# Mutating a minibinder against PBS lyase

Our target is a PBS lyase from an unclassified Methanolinea.

Target sequence: MCVVNTTGSPKNRAVQGYLEDIEKGPRDVRHEAIRGLAGIGAPAVQSLIGAMKDAGSADVLWYLALALAQIGSPAIGSLLKEMKETTSVPFRKYGAAALGEMGEAAVEPILDAMREADPQLRGFLSGALCRIGEPAIPSLRAWLKDGDDVMRSCAGLTLWKMGETGIGAMLTSLDEEE

Starting binder: SIKKLKKLVIKAYVEEEQFWKKQLNEALKAKDKKRIRELNEPFHELQKEMAKYEKILEKLEKEEEK

This is the structural model for those sequences.
């Protein structure tokens, strides 16, 4: 429960204040709110996801995603769960952007989620791995080598999207299958 | 080989494109204007990406033939 009627925990009221700052505040206030939410960490994650579901603009969505990205690892599982369940393209787009900003910590959780994802979500998650970049390549090569058809397809697409570096890694791995 | 790479990439893109087309067709049949707007731009971006990668594949195949 993130909201209370008359009194609440200091963390819960702080989270709601920061979310309001992101929705209505000027740029510097929004960035302060992101740092505050990151300082709270895991307890803010569900409130941030809820706010992303209710956001009315791409601008607010991006700042909420930045807050999740700065929280980092504690947000990954919950964010991926909602991305699987939602039909919202904006949610999936900005969720993937948040995962990409989290870097290497998100690589393995993203790959695990791709196995069960629909093709649209796989595309967004592939984009997140591309944003992470070279830290994702060893895991993608492992999936290409030892994965089932779905895993190989996801790894192939992602390495392809990375451009010259990823295409090179993919060709090396495919030649090693001989 | 480029043939193996091509098969992996094309399969993934075709599946993604078909999924977007299905969702867009459903939104069009329902006359859901908000959903159509939500789907149009990302679908257009995917199609642009596919056309760009098709050109890259042609270059790689040409280089392999040398």
């Amino acid at each position: 429960m993130c909201v209370v009627n008359t009194t609440g925990s200091p963390k819960n009221r702080a989270v709601q204040g920061y979310l309001e700052d992101i929705e209505k505040g000027p740029r510097d206030v929004r960035h302060e709110a992101i740092r505050g939410l990151a300082g709270i960490g895991a307890p803010a994650v569900q409130s941030l996801i809820g706010a992303m579901k209710d956001a009315g603009s791409a601008d607010v969505l991006w700042y909420l995603a930045l807050a999740l990205a700065q929280i980092g690892s504690p947000a990954i599982g919950s964010l991926l769960k909602e991305m699987k369940e939602t039909t919202s393209v904006p949610f999936r787009k900005y969720g993937a952007a948040a995962l990409g900003e989290m870097g290497e910590a998100a690589v393995e959780p993203i790959l695990d989620a791709m196995r069960e994802a629909d093709p649209q979500l796989r595309g967004f998650l592939s984009g997140a791995l591309c944003r992470i970049g070279e830290p994702a390549i060893p895991s993608l090569r492992a999936w290409l080598k030892d994965g089932d058809d779905v895993m190989r397809s996801c790894a192939g697409l992602t390495l392809w999207k990375m451009g010259e570096t990823g295409i090179g890694a993919m060709l090396t791995s495919l030649d090693e299958e001989e | 080989s480029i043939k193996k790479l091509k098969k992996l990439v094309i399969k993934a893109y075709v599946e993604e494109e078909q999924f977007w087309k299905k969702q867009l067709n459903e939104a069009l049949k329902a006359k859901d204007k908000k959903r159509i707007r939500e789907l149009n731009e990302p679908f257009h971006e995917l199609q642009k990406e596919m056309a760009k990668y098709e050109k890259i594949l042609e270059k790689l195949e040409k280089e392999e033939e040398k």

Every structure and every effect on binding here is a computational prediction, not a measurement.

## Trial 1: I56K

We begin with I56K, in the binder's second helix, which is predicted to favor binding. The isoleucine rests against the target's W160, and so does the lysine. Lysine may suit this spot because its long carbon stem can cover the ring while its charged tip stays in polar surroundings. This variant becomes our baseline, the design to beat.

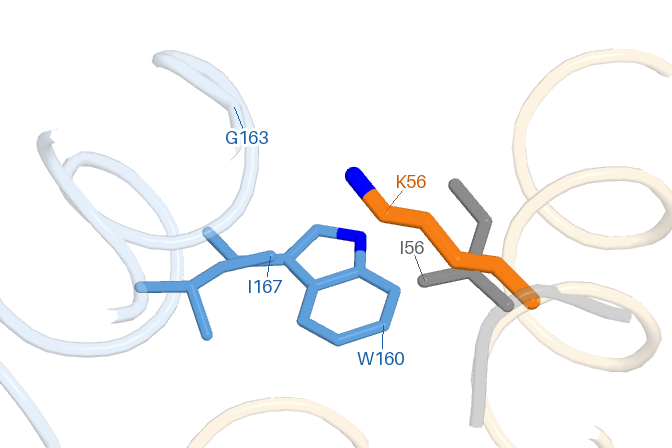
I56K beside target W160, G163 and I167, with the old side chain gray, the new one orange and target residues blue. Throughout, dashed lines are the polar contacts of just the one model drawn; the text follows the consensus of the predictions, so the two can differ.

## Trial 2: E16M

For E16M, in the first helix, the model reports essentially unaltered binding. Glutamate only grazes target P119, G123 and L157, whereas methionine settles against P119 and L157. The added hydrophobic contact brings no clear gain, so we keep the baseline.

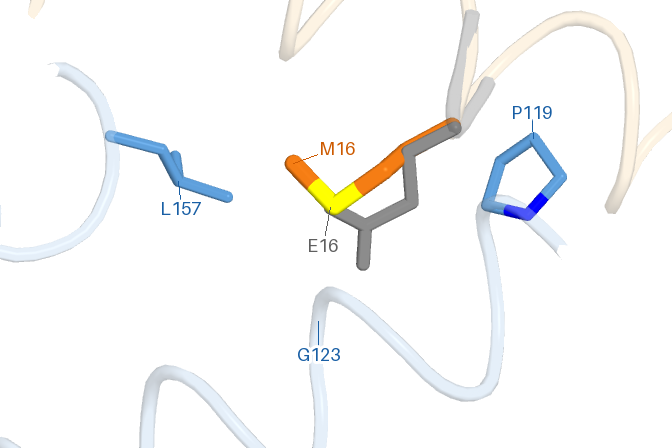
E16M with target P119, G123 and L157.

## Trial 3: L8E and E15N

Following L8E and E15N, both in the first helix, predicted binding is greatly reduced. Binder L8 lies against target R152 and L174 and makes a backbone hydrogen bond to S153, while binder E15 brushes P119. Neither replacement holds a steady contact, and the binder adopts a different pose. Putting a charge in place of a packed leucine is the likelier cause, though the mutations are not separated. We discard both.

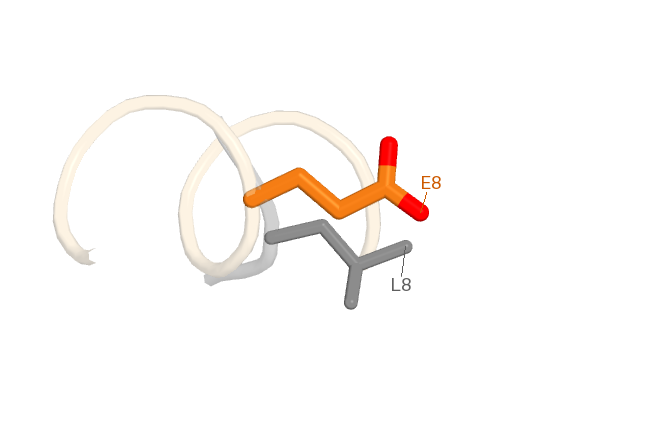
L8E, with the old binder overlaid on the new pose and no target residue near enough to draw.

## Trial 4: L5I

With L5I, the design likely ranks alongside the baseline as a binder. Both side chains reach from the first helix to target W160, M170 and L171, so this hydrophobic patch seems to accept either branching pattern. L5 stays.

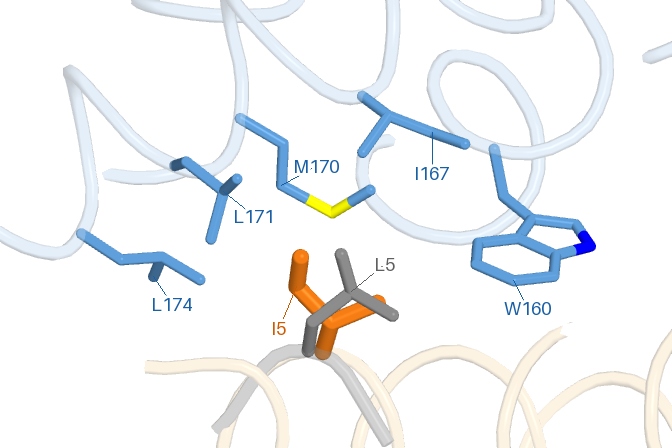
L5I among target W160, I167, M170, L171 and L174.

## Trial 5: I2K and K56E

Next to the baseline, the variant with I2K and K56E is predicted to bind worse. Position 2 still touches target L171, and position 56 still touches W160. The losses lie elsewhere in the second helix: binder E38 loses its hydrogen bond to target V89, P42 leaves V89, and E49 loses its salt bridge to target K161. The charge reversal may shift that helix, but I2K could contribute too. We keep neither.

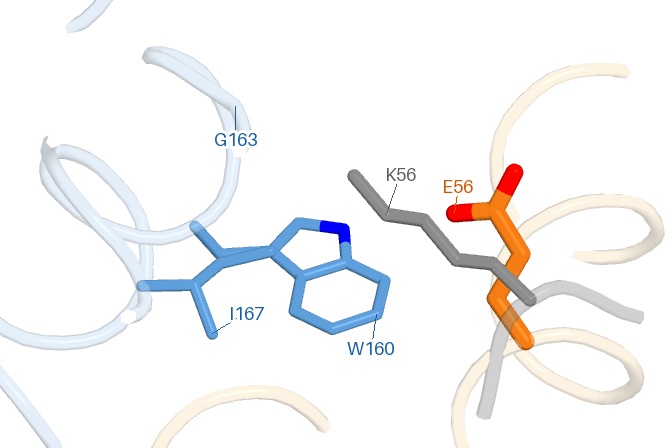
K56E near target W160, G163 and I167.

## Trial 6: K11N and E16M

Pairing K11N with E16M in the first helix has a neutral predicted influence on binding. Asparagine gives up lysine's faint contact with target D149 and S153, methionine again meets P119 and L157, and binder S1 picks up target L174. These exchanges seem to matter little, and the baseline stands.

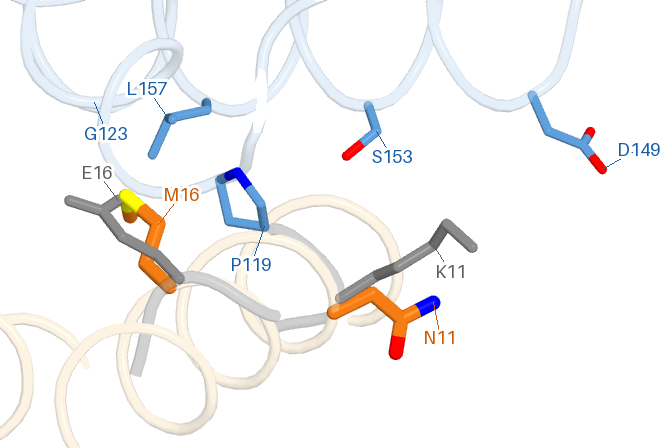
E16M and K11N with target P119, G123, D149, S153 and L157.

## Trial 7: K4Y

For K4Y, the model reports impaired binding. Early in the first helix, K4 leans on target L174 and forms salt bridges with E177 and E178. Tyrosine keeps L174 and hydrogen-bonds to target R152, but the bridges vanish and binder L8 loses L174. A positive charge appears to suit this acidic end of the target, so K4 remains.

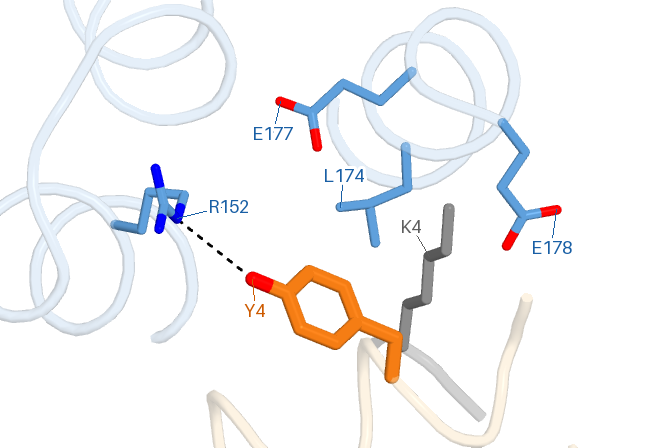
K4Y with target R152, L174, E177 and E178.

## Trial 8: E16Q and Y53F

Following E16Q and Y53F, one in each helix, predicted binding is enhanced. Glutamine rests against target P119, which glutamate only skims. Phenylalanine keeps tyrosine's contact with target W160. Shedding a charge or a hydroxyl beside nonpolar surface could help, but we cannot assign the credit to either. Both mutations enter the baseline.

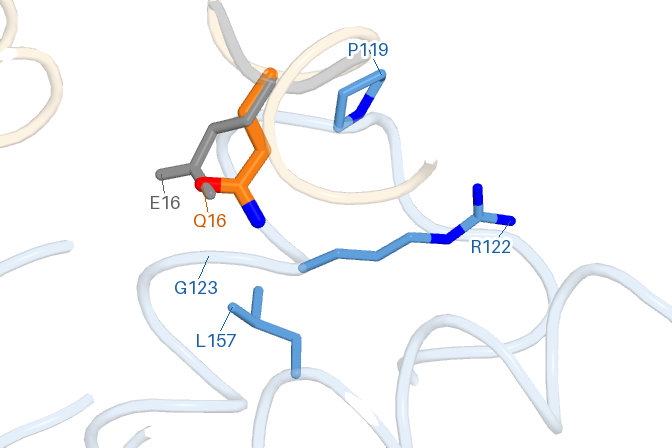
E16Q with target P119, R122, G123 and L157.

## Trial 9: E15K

With E15K, the binder likely ranks level with the new baseline. In the first helix, E15 now lies against target P119, while lysine only brushes P119 and V150. Meanwhile, binder K11 gains a salt bridge to target D149, and A12 meets target S153. Gains and losses may cancel, and we keep E15.

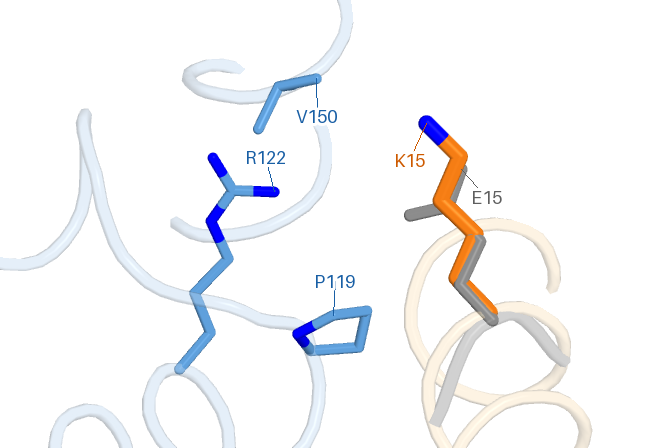
E15K near target P119, R122 and V150.

## Trial 10: H44K

Compared with the baseline, the H44K variant is expected to bind about equally well. Neither residue at this second-helix position has a lasting contact with the target, which probably explains the indifference. We leave H44 in place.

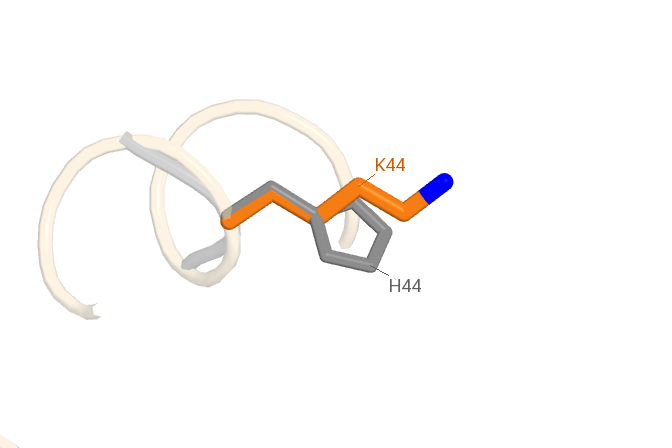
H44K, with no target residue close enough to show.

## Trial 11: K4R and E38D

Together, K4R and E38D have a neutral influence on modelled binding. Arginine preserves lysine's contacts with target L174 and E177, adding a bridge to E178 and a hydrogen bond to the L174 backbone. In the second helix, the shorter aspartate keeps target P90 but loses its packing and hydrogen bond with V89, where binder L39 takes over from P42. The mutations may offset each other or each matter little. Neither is kept.

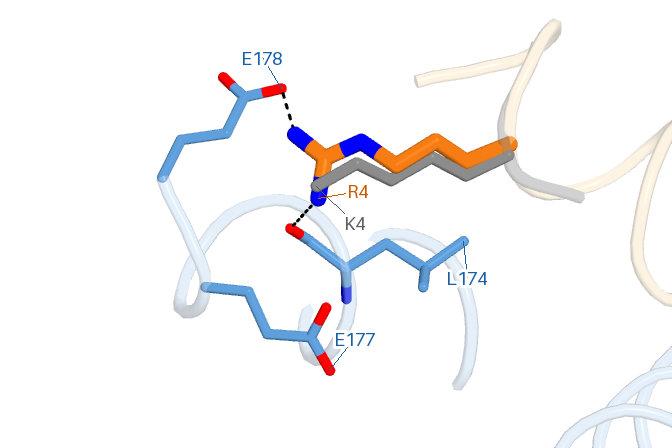
K4R beside target L174, E177 and E178.

## Trial 12: Q23T

For Q23T, late in the first helix, the model returns little change in binding. Glutamine hydrogen-bonds to target Q120, while the shorter threonine finds no steady partner. Binder E15 and P42 also lose target P119 and V89, respectively. That hydrogen bond seems dispensable, but without a gain we retain Q23.

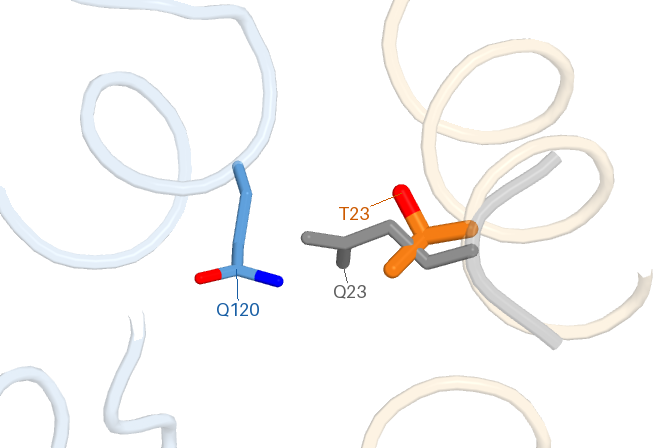
Q23T beside target Q120.

## Trial 13: E38L

Following E38L, predicted binding is essentially unaltered. Leucine still touches target P90, but its side chain cannot hydrogen-bond to the V89 backbone, and both it and binder P42 let go of V89. The second helix's hold on this residue looks negotiable. The baseline stays.

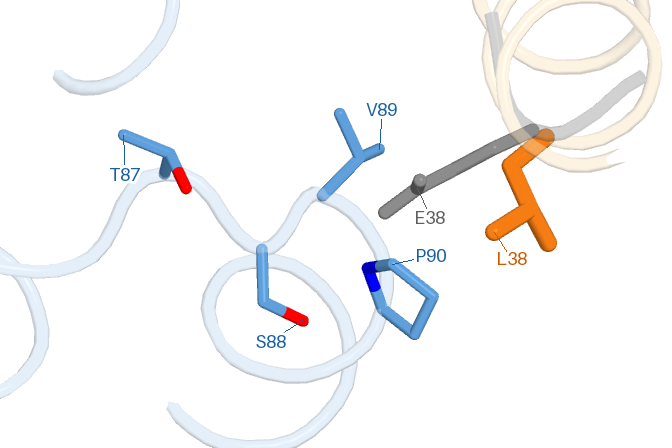
E38L with target T87, S88, V89 and P90.

## Trial 14: V9Y

With V9Y, the design likely ranks far below the baseline as a binder. Valine, in the first helix, nestles against target L157 and W160. With tyrosine, the model cannot place the binder reliably, so we have no new contacts to read. The ring is plausibly too large for the space, and we keep valine.

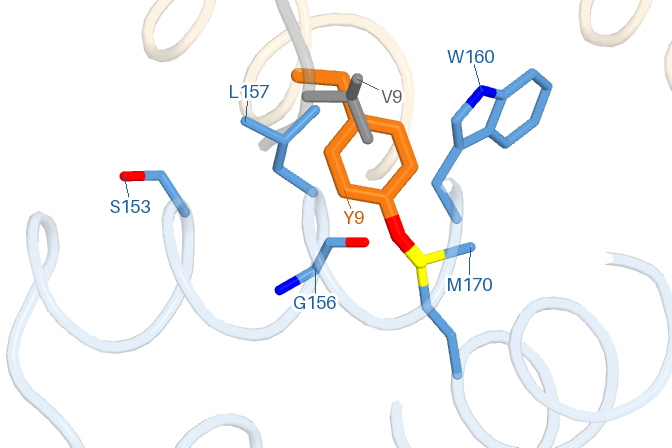
V9Y with target S153, G156, L157, W160 and M170.

## Trial 15: L5Y and K11P

Next to the baseline, the variant with L5Y and K11P is predicted to bind far worse. Tyrosine keeps leucine's partners and adds target I167, while proline nearly loses lysine's contact with S153. Binder L8 and V9 gain contacts, but E38 and P42 stop packing against target V89, and binder L60 leaves W160. Proline may distort the first helix, or tyrosine may wedge the interface apart. We drop both.

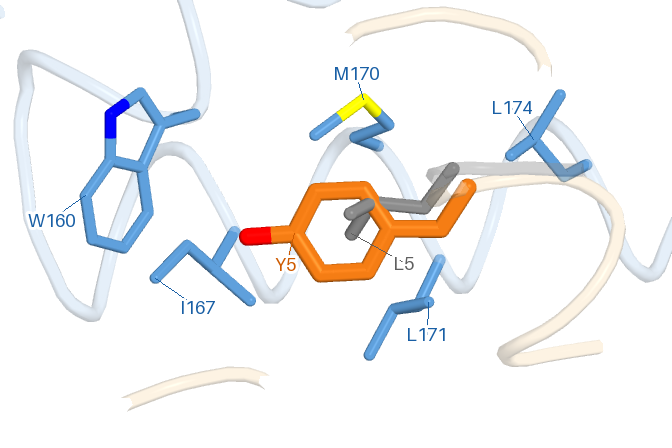
L5Y among target W160, I167, M170, L171 and L174.

## Trial 16: W20F

W20F, in the first helix, has a neutral predicted effect on binding. Tryptophan spans target V89, Q120 and F124, whereas the smaller ring reaches only Q120. Binder L39 replaces E38 in packing against V89, and binder E41 gains a salt bridge to target K93, which may compensate. W20 stays.

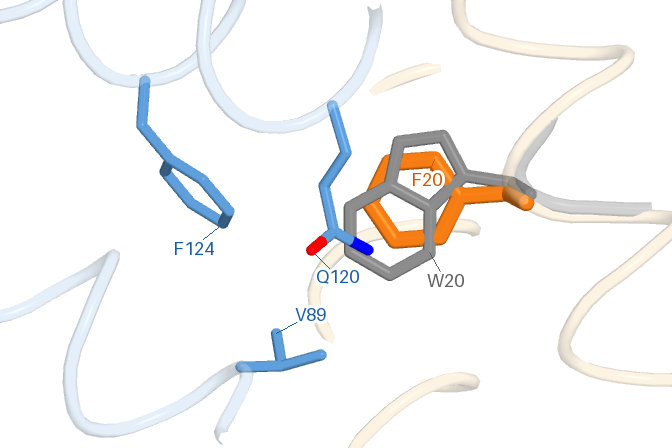
W20F with target V89, Q120 and F124.

## Trial 17: K4F and F53Y

For K4F with F53Y, the model reports severely impaired binding. F4 keeps target L174 but forfeits the E177 salt bridge. Binder L8 loses its packing against target S153 and L174, and K11 loses S153. The restored Y53 still meets target W160, joined by binder L57. The resemblance to K4Y points toward position 4, although the reversion may add to the damage. Neither is carried forward.

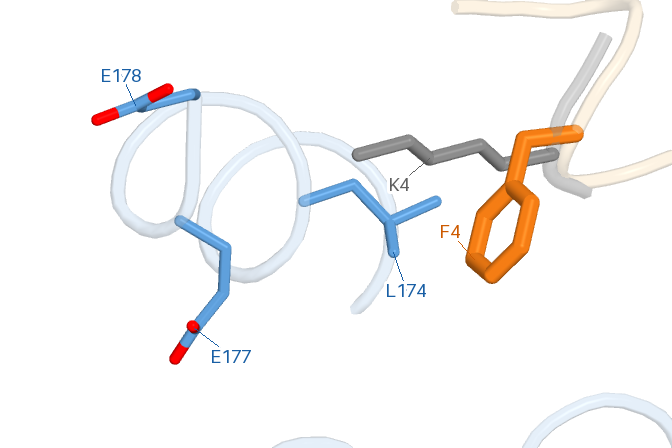
K4F beside target L174, E177 and E178.

## Trial 18: F53S

With F53S, the binder likely ranks alongside the baseline. Serine still touches target W160 and adds a hydrogen bond to it, while binder L57 also comes against that ring. Binder K4 trades target L174 for a bridge to E178, and A12 gains target S153. An aromatic ring at position 53 therefore seems optional, though we keep F53.

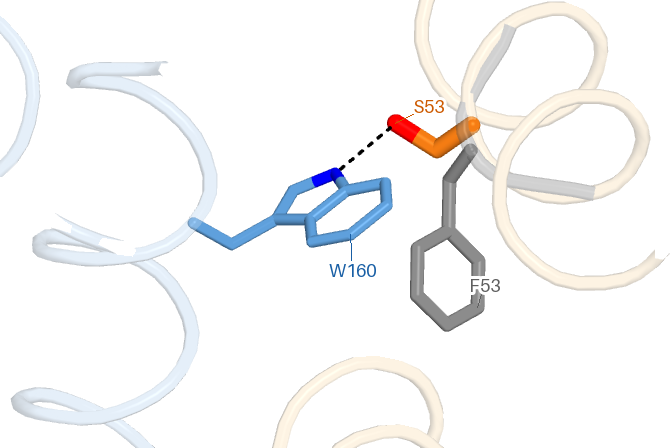
F53S beside target W160.

## What this target wants from a binder

Our best design comes from trial 8. It carries E16Q, Y53F and I56K, has a confidently modelled interface, and is predicted to bind far better than the start.

Final binder: SIKKLKKLVIKAYVEQEQFWKKQLNEALKAKDKKRIRELNEPFHELQKEMAKFEKKLEKLEKEEEK

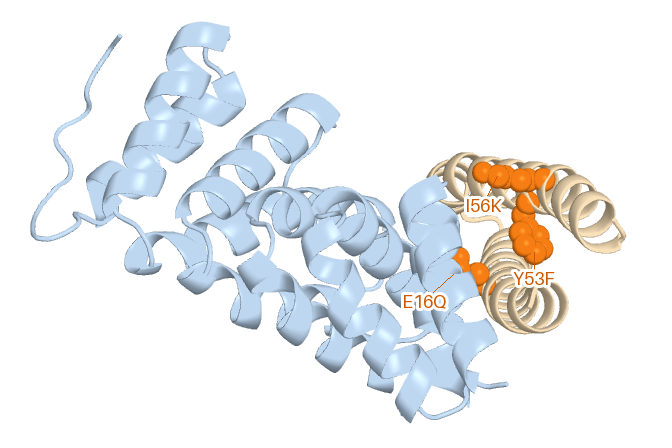
The final complex, with the target pale blue, the binder pale orange and the side chains changed by E16Q, Y53F and I56K as orange spheres.

The predictions favor compact hydrophobic side chains at binder positions 5, 8 and 9, against the target surface formed by L157, W160, M170, L171 and L174. Beside them, they favor a positive residue at position 4, facing target E177 and E178.

On the second helix, binder F53, K56 and L60 gather around target W160. Lysine at 56 is the only gain isolated by a single mutation, and its salt bridge to target E164 in the final model may be why. Glutamine at 16 and phenylalanine at 53 are favored as a pair. Binder positions 15, 20, 23, 38 and 44 each tolerate the single replacement tried.

Finally, the predictions argue against aromatic residues at positions 4 and 9. With less certainty, because these come in paired mutations, they also discourage acids at 8 and 56, lysine at 2, tyrosine at 5 and proline at 11.